The site on this DUF3263 domain-containing protein posed a mixed chemical problem. Its helices and a short loop presented charged side chains, nonpolar patches and backbone groups close together, and an antibody Fv had to accommodate all three while replacing the hydrogen bonds that buried polar groups would otherwise make with water.

Target sequence: MTDGGQAGDTGDTGGAAADATPGPLTPAEAAVLAYEGHSWPGPGAKERAIREALGLTPVSYYQLLNALMDDPRALAHAPGTVNRLRRIRAAQRARR

Starting Fv: VH: QITLKESGPTLVKPTQTLTLTCTVSGFSLTKYAVHWIRQPPGKALEWLGVINIDDMKIYNAAFMSRLTITKDNSKNQVVLTMNNMDPVDTATYYCARAGPGGYGFGYWGQGTLVTVSS VL: DIQMTQSPSSLSASVGDRVTITCKASQDIGSELAWYQQKPGKAPKLLIYDASTRATGVPDRFSGSGYGTDFTFTISSLQPEDIATYFCQQEYETPATFGQGTKLEIK

Here is the predicted structure of the unmutated complex.
């Protein structure tokens, strides 16, 4: 998990208690999820882009990503990305 | 030739807001993140934050309540705003970019000394 | 945050001497460490990254080694132009953190 992220503003959830929305992601968390949607020509190109374009270390990037895969806030923010990553992880675990 | 240059006021009074502009040349803000780093006199460098190519910001937790980084890709400018300045914020402020391959900070501005004093 | 501790804080040596500076990380950072040179009134200059790789154009007399928590920077034969402050930086995680520096003077 990266320490370069910011504490999120969980804002007013407003209204009825029965339908609570998870709080917002930090900018760092949102950036990591967005970059999982990018197409990369190879793993070296991805790590270079993480350092150069995102300004994160690869360690911090993957720490954030791993934490986000099971985070309800991330699922709410980017359901397609999170569900895809969860399916990939589940498939990899089933093959072991 | 890759260059970065910081500009803005050199003297700020306590409680005031500091605004510094980093003007870049020789690379595109659509392709490289830009970092802000400061150095209090006689002390270690402190990383403040970064703005990435998608306009997303990551701040050092120690400063994040007072810090905003924005940019204008077409003007080649990255702007640091720091609220509620205090004499302990007296430092040389640098903007910087990752070196080739993304390792380390390979390109730095010359820095600008900001003194906070009343 | 990962703390970086350098020693010594200052050092005086003669031209031609071998100079060694150490940097200790508060946790295992693998090889993710950079070394910088900073001359008075100037921005830092990257010398070494990934613990031991010289940046382009850096003279062979500058070298780095180490892994994990303990790192060493060496100037094999000190030259007059090497008067500067030298410091390390971990590149393992964000935020980047820096050693406090070693001021090198020539006798």
């Amino acid at each position: 998990m990266t320490d370069g992220g910011q504490a999120g503003d969980t804002g007013d959830t407003g209204g009825a208690a029965a339908d609570a929305t998870p709080g917002p992601l930090t900018p760092a968390e949102a950036a990591v999820l967005a970059y999982e949607g990018h197409s990369w020509p190879g793993p070296g190109a991805k790590e270079r882009a993480i350092r150069e374009a995102l300004g994160l270390t690869p360690v911090s990037y993957y720490q954030l990503l791993n934490a986000l895969m099971d985070d309800p806030r991330a699922l709410a923010h980017a359901p397609g990305t999170v569900n895809r990553l969860r399916r990939i992880r589940a498939a990899q675990r089933a093959r072991r | 030739q890759i260059t970065l240059k910081e500009s803005g006021p050199t003297l700020v009074k306590p409680t005031q807001t500091l605004t510094l502009t980093c003007t870049v040349s020789g690379f595109s803000l659509t392709k490289y993140a830009v970092h802000w780093i400061r150095q209090p006199p006689g002390k270690a460098l402190e990383w403040l934050g970064v703005i990435n190519i998608d306009d997303m910001k990551i701040y050092n937790a120690a400063f994040m309540s007072r810090l905003t980084i924005t940019k204008d890709n077409s003007k080649n400018q990255v702007v640091l705003t720091m609220n509620n300045m205090d004499p302990v914020d007296t430092a040389t402020y640098y903007c910087a970019r990752a070196g080739p391959g993304g390792y380390g900070f390979g390109y730095w501005g010359q820095g600008t000394l900001v003194t906070v004093s009343s | 945050d990962i703390q970086m501790t350098q020693s010594p804080s200052s050092l005086s040596a003669s031209v031609g001497d071998r100079v060694t500076i150490t940097c200790k990380a508060s946790q295992d950072i693998g090889s993710e460490l950079a070394w910088y040179q900073q001359k008075p009134g100037k921005a830092p200059k990257l010398l070494i990254y990934d613990a031991s790789t010289r940046a382009t154009g850096v003279p062979d007399r500058f070298s780095g080694s180490g892994y994990g928590t303990d790192f060493t920077f060496t100037i094999s034969s000190l030259q007059p132009e090497d008067i500067a402050t030298y410091f390390c930086q971990q590149e393992y995680e964000t935020p980047a953190t820096f050693g406090q520096g070693t001021k090198l003077e020539i006798k």

Every verdict on binding, like every structure, came from a prediction of the interface rather than from measurement. Each mutant was built on the current lead and compared with it. Binder residues carry the prefix VH or VL and are numbered sequentially along each chain; other residues belong to the target.

## Mutant 1

The first mutant combined VH N52H/G101R with VL Y92F. In the starting design, VH N52 lay against L54, the VH G101 backbone hydrogen-bonded to E52, and VL Y92 touched V59 while its backbone bonded to T57. The combination was computed to be strongly unfavorable. No reliable pose emerged, so the damage could not be traced to one substitution.

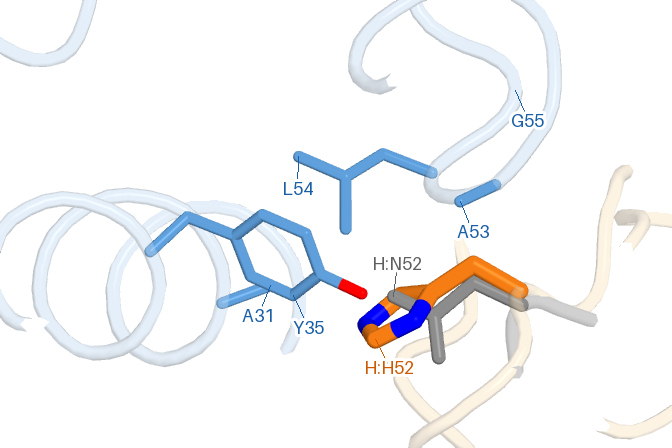
VH N52H is laid onto the earlier pose near A53, L54 and G55, with the old side chain gray, the new one orange and target residues blue. These views use one predicted model apiece and draw its polar contacts as dashes; some don't hold up in repeat predictions, and the text doesn't count them.

## Mutant 2

VH G101T alone altered the CDR-H3 glycine whose backbone bonded to E52. It was computed to be unfavorable, and the Fv could not be placed with confidence. Glycine permits backbone angles and close approaches that other residues resist, and this loop may have needed that freedom.

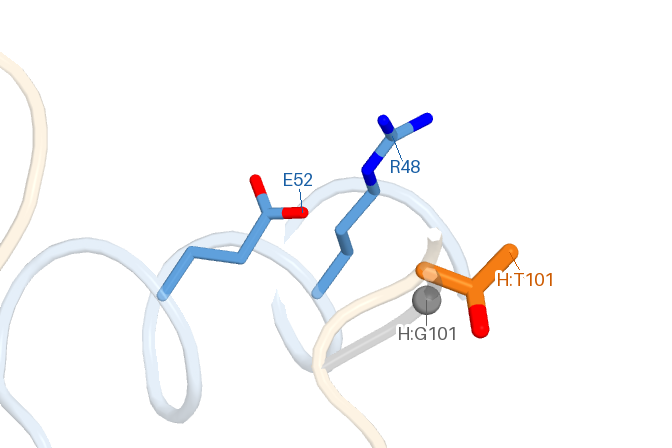
VH G101T is shown with R48 and E52.

## Mutant 3

VH G102L accompanied VL T94Q/P95L. The VH G102 backbone had bonded to E52; VL T94 had touched L56 and bonded through its backbone to S60; VL P95 had no lasting contact. The computed outcome was unfavorable, with no dependable pose. Larger side chains at two sites of backbone contact may have obstructed the approach.

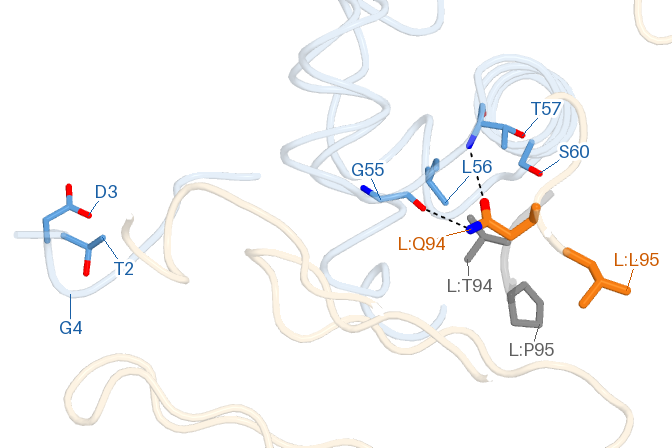
VL T94Q/P95L appears near L56, T57 and S60.

## Mutant 4

In VH Y32I/G101E with VL E91S, both original VH residues had engaged E52, the tyrosine by packing and the glycine through its backbone, while VL E91 only grazed T57. This mutant was computed to be unfavorable and its placement was uncertain. Losing the glycine could have been enough, as mutant 2 suggested.

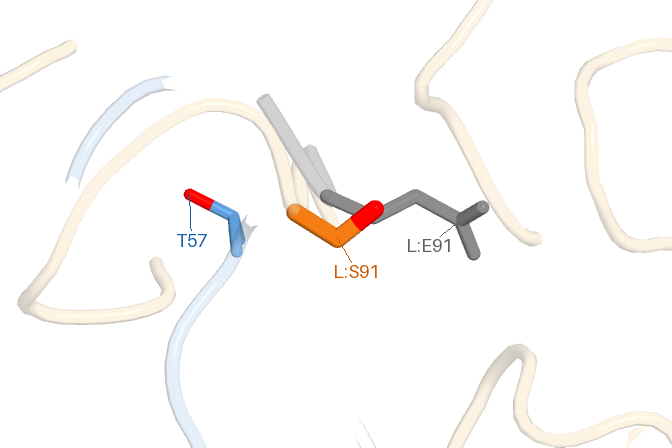
VL E91S is laid onto the earlier pose beside T57.

## Mutant 5

VH Y32K/V50F was paired with VL T94L. VH Y32 had rested on E52, VH V50 had brushed L54 and G55, and VL T94 had engaged L56 and S60. Computation rated the set strongly unfavorable and gave no trustworthy pose. Although lysine might complement E52, any such attraction apparently failed to offset the lost ring or the added bulk elsewhere.

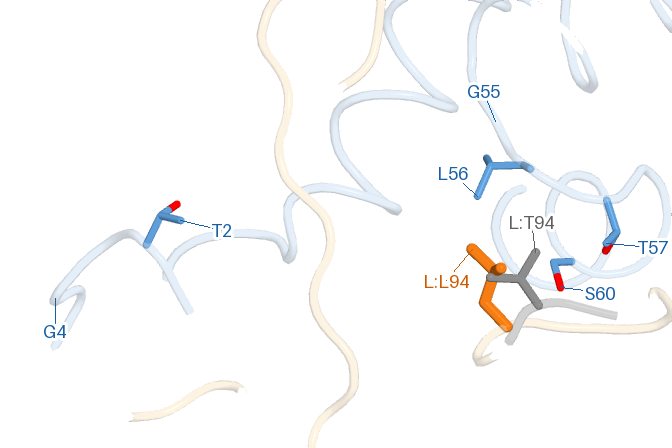
VL T94L is shown with G55, L56, T57 and S60.

## Mutant 6

The single substitution VH Y32D replaced the ring lying against E52 with a short carboxylate. It was computed to be unfavorable, leaving the pose unresolved. Repulsion from E52 was possible, but loss of aromatic packing would also fit the mutants carrying isoleucine or lysine here.

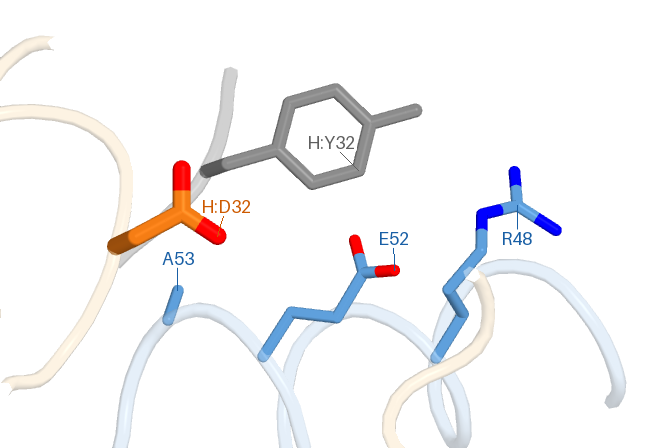
VH Y32D appears with R48, E52 and A53.

## Mutant 7

VH Y32L/G102K with VL E93N changed two partners of E52, along with a glutamate that skimmed T57, S60 and Q63. The result was computed to be strongly unfavorable. No contacts could be assigned reliably, though the loss of both the tyrosine and a CDR-H3 glycine again suggested sensitivity around E52.

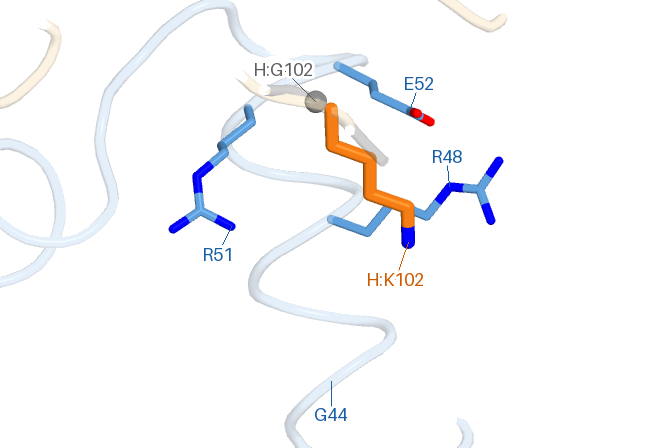
VH G102K is laid onto the earlier pose near R48, R51 and E52.

## Mutant 8

VH N52W/I58N came with VL E93S. VH N52 had contacted L54, VH I58 had nestled against A28 and L56, and VL E93 had made only glancing contacts. These changes were computed to be highly unfavorable, and no convincing complex resulted. Tryptophan may have crowded L54, while asparagine would be a poor partner for the nonpolar A28 and L56.

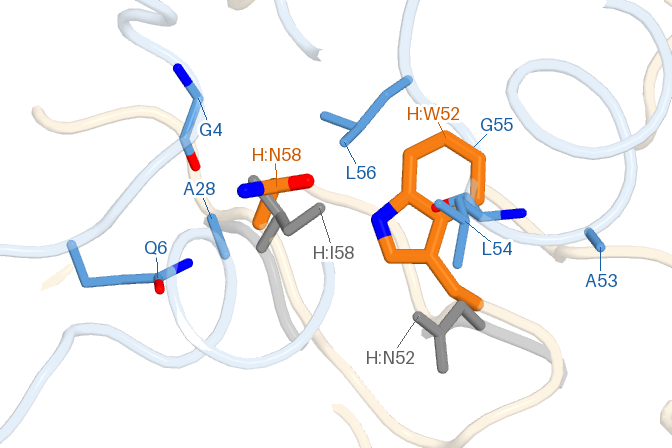
VH N52W/I58N is laid onto the earlier pose beside A28, L54 and L56.

## Mutant 9

VL P95Q replaced a CDR-L3 proline that had no persistent contact with the target. The substitution was computed to be favorable, and this mutant became the current lead.

The glutamine made no persistent contact either, but the interface changed elsewhere. VH N52 gained a hydrogen bond to the L54 backbone, and VH M56 exchanged A31 for A28 and L56. VH H35 lost contact with G55, as did VH I58 with A28. Removing proline's backbone constraint may have let the loops settle differently, an indirect effect that local contacts could not establish.

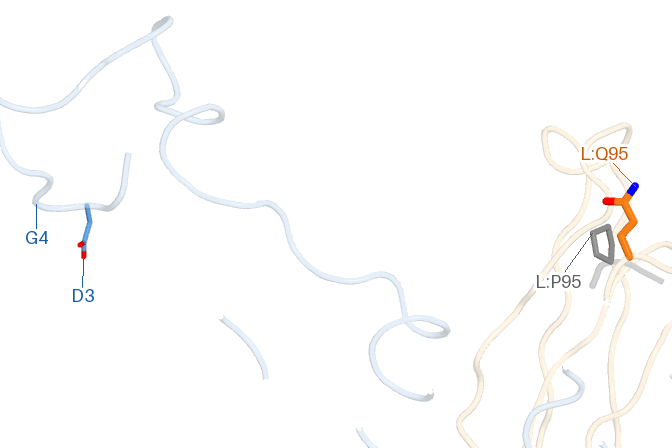
VL P95Q is shown with D3 and G4.

## Mutant 10

VH I53L/G99N/G102E altered two loops. VH I53 had packed against A53 and shared a backbone hydrogen bond with it, VH G99 had grazed E52, and the VH G102 backbone had bonded to E52. The mutant was computed to be strongly unfavorable and lacked a credible pose. Replacing two glycines may have distorted CDR-H3.

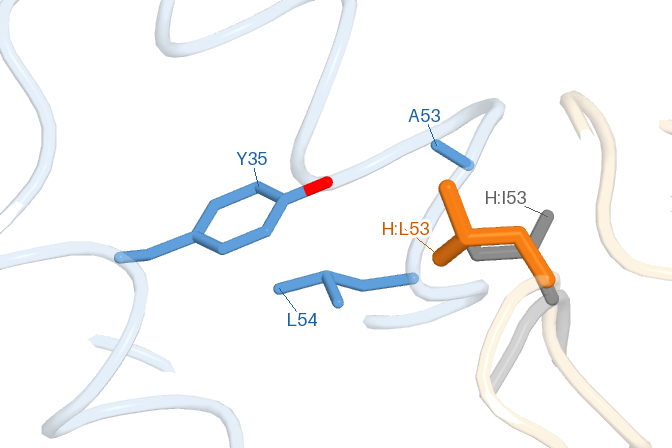
VH I53L appears beside Y35, A53 and L54.

## Mutant 11

VH A33S/I53L was combined with VL E93Y. VH A33 and VH I53 had paired their backbones with E52 and A53, respectively, while VL E93 lightly touched T57 and S60. The computed effect was unfavorable.

Both backbone pairings survived. VH S33 added hydrogen bonds to the backbones of E52, A53 and G55, VL Y93 reached V59, and VH Y103 bonded to E47, but VH N52 lost its bond to L54. The contacts did not readily explain the outcome; the new polar interactions may not have repaid the cost of shedding water.

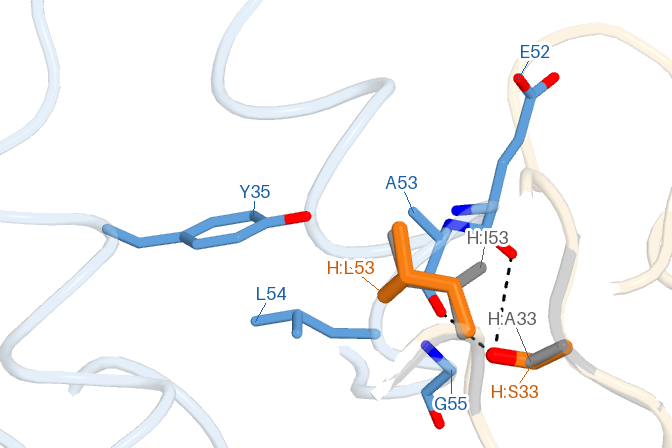
VH A33S/I53L is shown with E52, A53, L54 and G55.

## Mutant 12

In VH K31N/A33V/D54Y, the original lysine had skimmed E52 and A53, the alanine had paired with the E52 backbone, and the aspartate had just reached L54. Together the substitutions were computed to be unfavorable.

VH N31 remained peripheral, VH V33 kept the backbone bond and added packing against A53, and VH Y54 covered A31 and L54. Extra contact was therefore not sufficient. A branched side chain at VH 33 may have strained the close backbone pairing, although this was not tested alone.

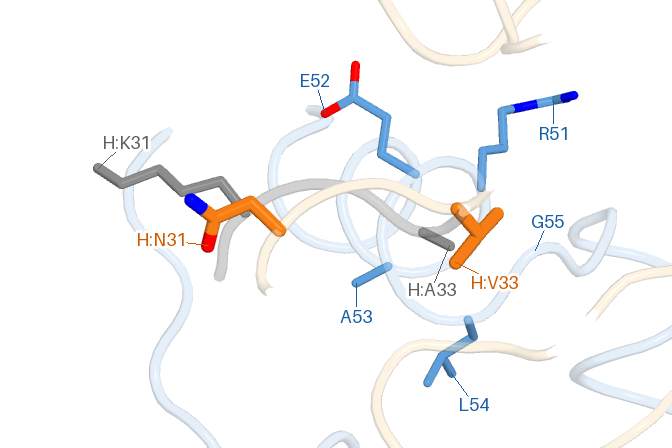
VH K31N/A33V appears near R51, E52 and A53.

## Mutant 13

VH I53V/D54Y was joined by VL E93D. VH I53 had held A53 through packing and a backbone bond, whereas VH D54 made only marginal contact with L54, and VL E93 with T57 and S60. Computed to be favorable, all three substitutions joined VL P95Q in the current lead.

VH V53 preserved both interactions with A53, VH Y54 lay across A31 and L54, and VL D93 hydrogen-bonded to S60. An aromatic ring plausibly suited that nonpolar patch better than a carboxylate. The same tyrosine had appeared in mutant 12, however, so its companions evidently mattered.

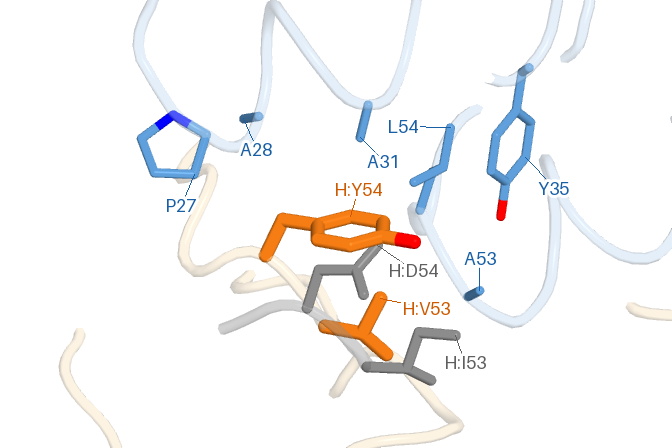
VH I53V/D54Y is shown with A31, A53 and L54.

## Mutant 14

VH V53F/G102T came with VL T94H. VH V53 had engaged A53, the VH G102 backbone had bonded to E52, and VL T94 had touched L56 while hydrogen-bonding to T57 and S60. The change was computed to be strongly unfavorable.

The pose shifted. VH F53 retained A53 and reached Y35, but VH T102 merely brushed R51. VL H94 kept the L56 contact and the backbone bond to S60, while the bonds to T57 and the side-chain bond to S60 disappeared. VL D93 also released S60. The disrupted hydrogen bonding probably outweighed the added packing.

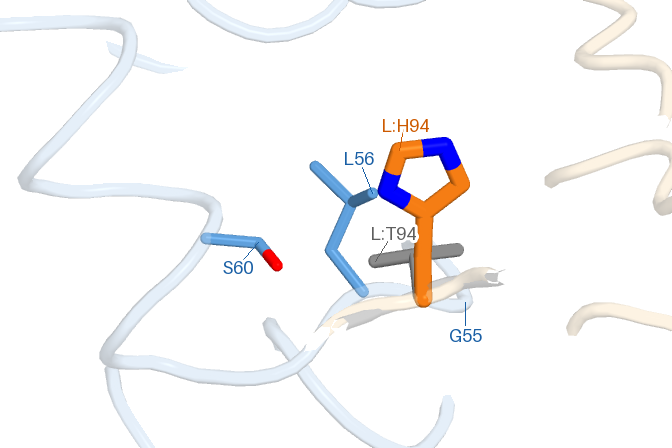
VL T94H is shown near G55, L56 and S60, with the old binder laid onto the new pose.

## Mutant 15

VH I58V/A98L was combined with VL E32K. VH I58 had rested on L56, VH A98 had no stable contact, and VL E32 had formed a salt bridge with R51. This set was computed to be favorable and was carried into the current lead.

VL K32 bridged to E47 instead, despite lying near the positive R51. VH L98 packed against R51 and E52, while VH V58 scarcely reached L56. VH Y103 gained packing and a hydrogen bond with E47, and VH Y54 extended to P27. The VH G101 bond to E52 was lost, as were the bonds to S60 from VL D93 and the VL T94 backbone.

Arginine and glutamate have nonpolar stems that leucine can cover. That packing and the engagement of E47 may together have outweighed the losses, but their contributions could not be separated.

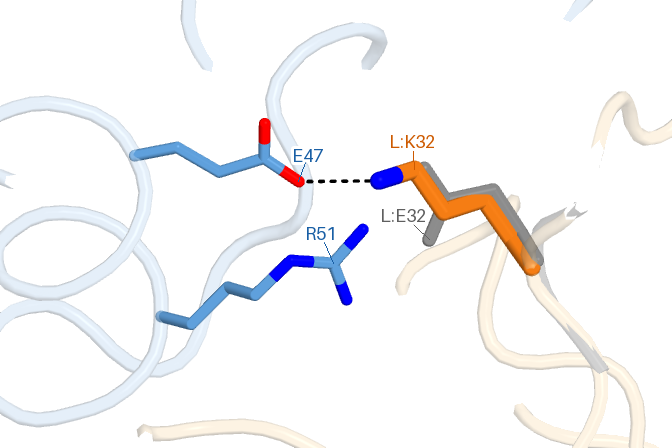
VL E32K is shown with E47 and R51, with the old binder laid onto the new pose.

## Mutant 16

VH Y32L/Y54E/G102N replaced one ring on E52, another spanning P27, A28, A31 and L54, and a glycine that now only skimmed R51 and E52. The computed outcome was strongly unfavorable, without a reliable pose. Removing both rings probably sacrificed packing, and the glycine may still have mattered for loop shape.

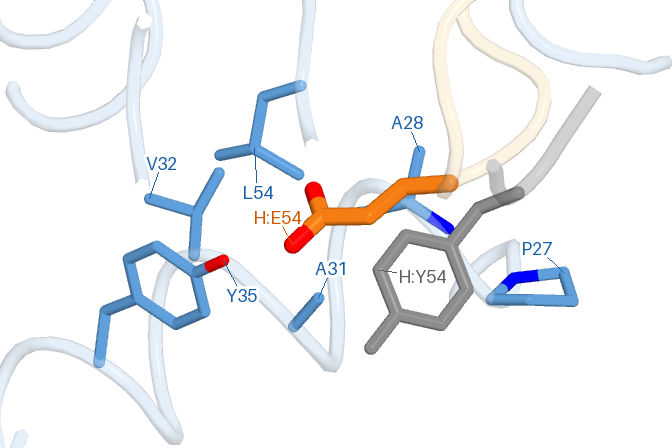
VH Y54E is laid onto the earlier pose near P27, A28, A31 and L54.

## Mutant 17

VH A33L/K57I accompanied VL K32H. VH A33 had paired with the E52 backbone, VH K57 had no regular partner, and VL K32 had bridged to E47 near R51. The mutant was computed to be highly unfavorable.

VH L33 touched E52 and A53 but lost the backbone bond, VH I57 remained unengaged, and VL H32 only grazed R51. VH Y103 released E47, and the VL E91 backbone lost a bond to R51. Bonds formed from the VH G102 backbone to R51, and from VL D93 and the VL T94 backbone to S60. These apparently could not replace the E52 pairing and the E47 contacts.

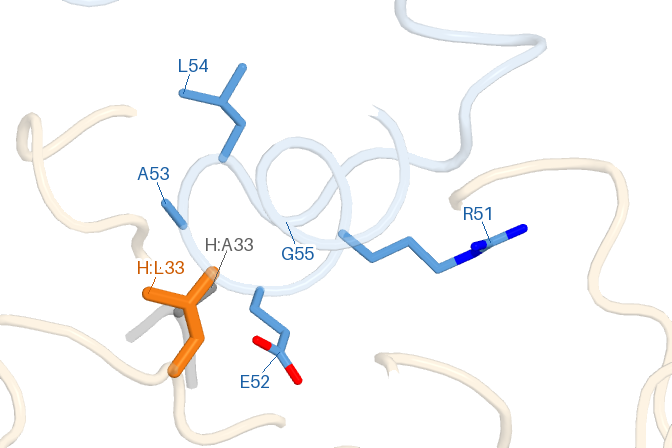
VH A33L appears with R51, E52 and A53.

## Mutant 18

In VH Y54D/Y59F/L98I, the first tyrosine had covered P27, A28, A31 and L54, the second had no sustained contact, and the leucine had lain against R51 and E52. The substitutions were computed to be strongly unfavorable. VH D54 hardly reached L54, VH F59 found no partner, and VH I98 retained only E52. Reduced packing at two separate patches was the likely cause.

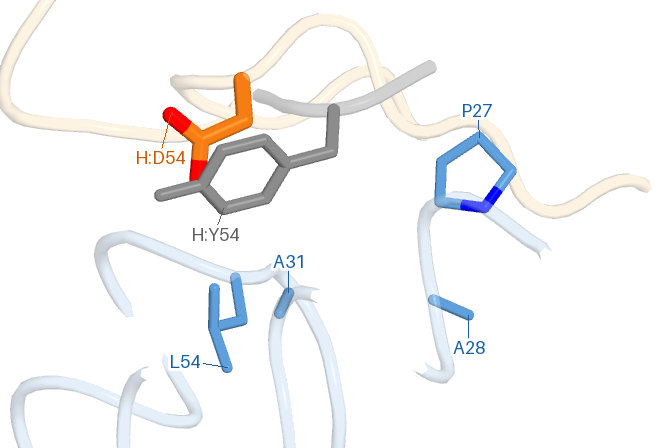
VH Y54D is shown with P27, A28, A31 and L54.

## The resulting design

Mutant 15 was the best design overall, carrying VH I53V/D54Y/I58V/A98L and VL E32K/E93D/P95Q. It was computed to be far more favorable than the start, and its interface was predicted with confidence.

Final Fv: VH: QITLKESGPTLVKPTQTLTLTCTVSGFSLTKYAVHWIRQPPGKALEWLGVINVYDMKVYNAAFMSRLTITKDNSKNQVVLTMNNMDPVDTATYYCARLGPGGYGFGYWGQGTLVTVSS VL: DIQMTQSPSSLSASVGDRVTITCKASQDIGSKLAWYQQKPGKAPKLLIYDASTRATGVPDRFSGSGYGTDFTFTISSLQPEDIATYFCQQEYDTQATFGQGTKLEIK

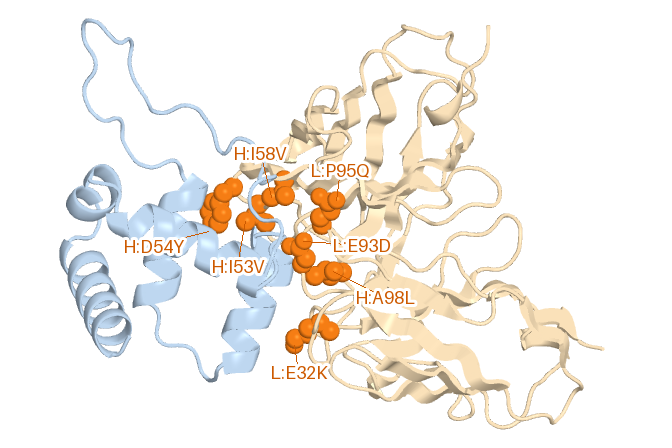
The whole final complex shows the target in pale blue and the binder in pale orange, with side chains that differ from the start as orange spheres.

For this target, the predictions favored close backbone recognition flanked by packing. At the center were a small alanine at VH 33 paired with E52, a compact valine at VH 53 paired with A53, and asparagine at VH 52 bonded to the L54 backbone. Around them, the favored design placed tyrosine at VH 32 on E52, tyrosine at VH 54 on the nonpolar patch around A31, methionine at VH 56 on A28 and L56, and leucine at VH 98 against R51 and E52. Lysine at VL 32 and tyrosine at VH 103 engaged E47, while VL Y92 and the small, hydroxyl-bearing VL T94 held the stretch from L56 to S60. Glutamine was preferred to proline at VL 95, apparently indirectly.

The predictions disfavored mutants that replaced VH G101 or VH G102, enlarged VH A33, VH N52 or VL T94, removed the VH Y32 ring, or put an acid in place of VH Y54. Only VH G101T, VH Y32D and VL P95Q were tested singly, so the other preferences remained inferences from combined substitutions and modelled contacts.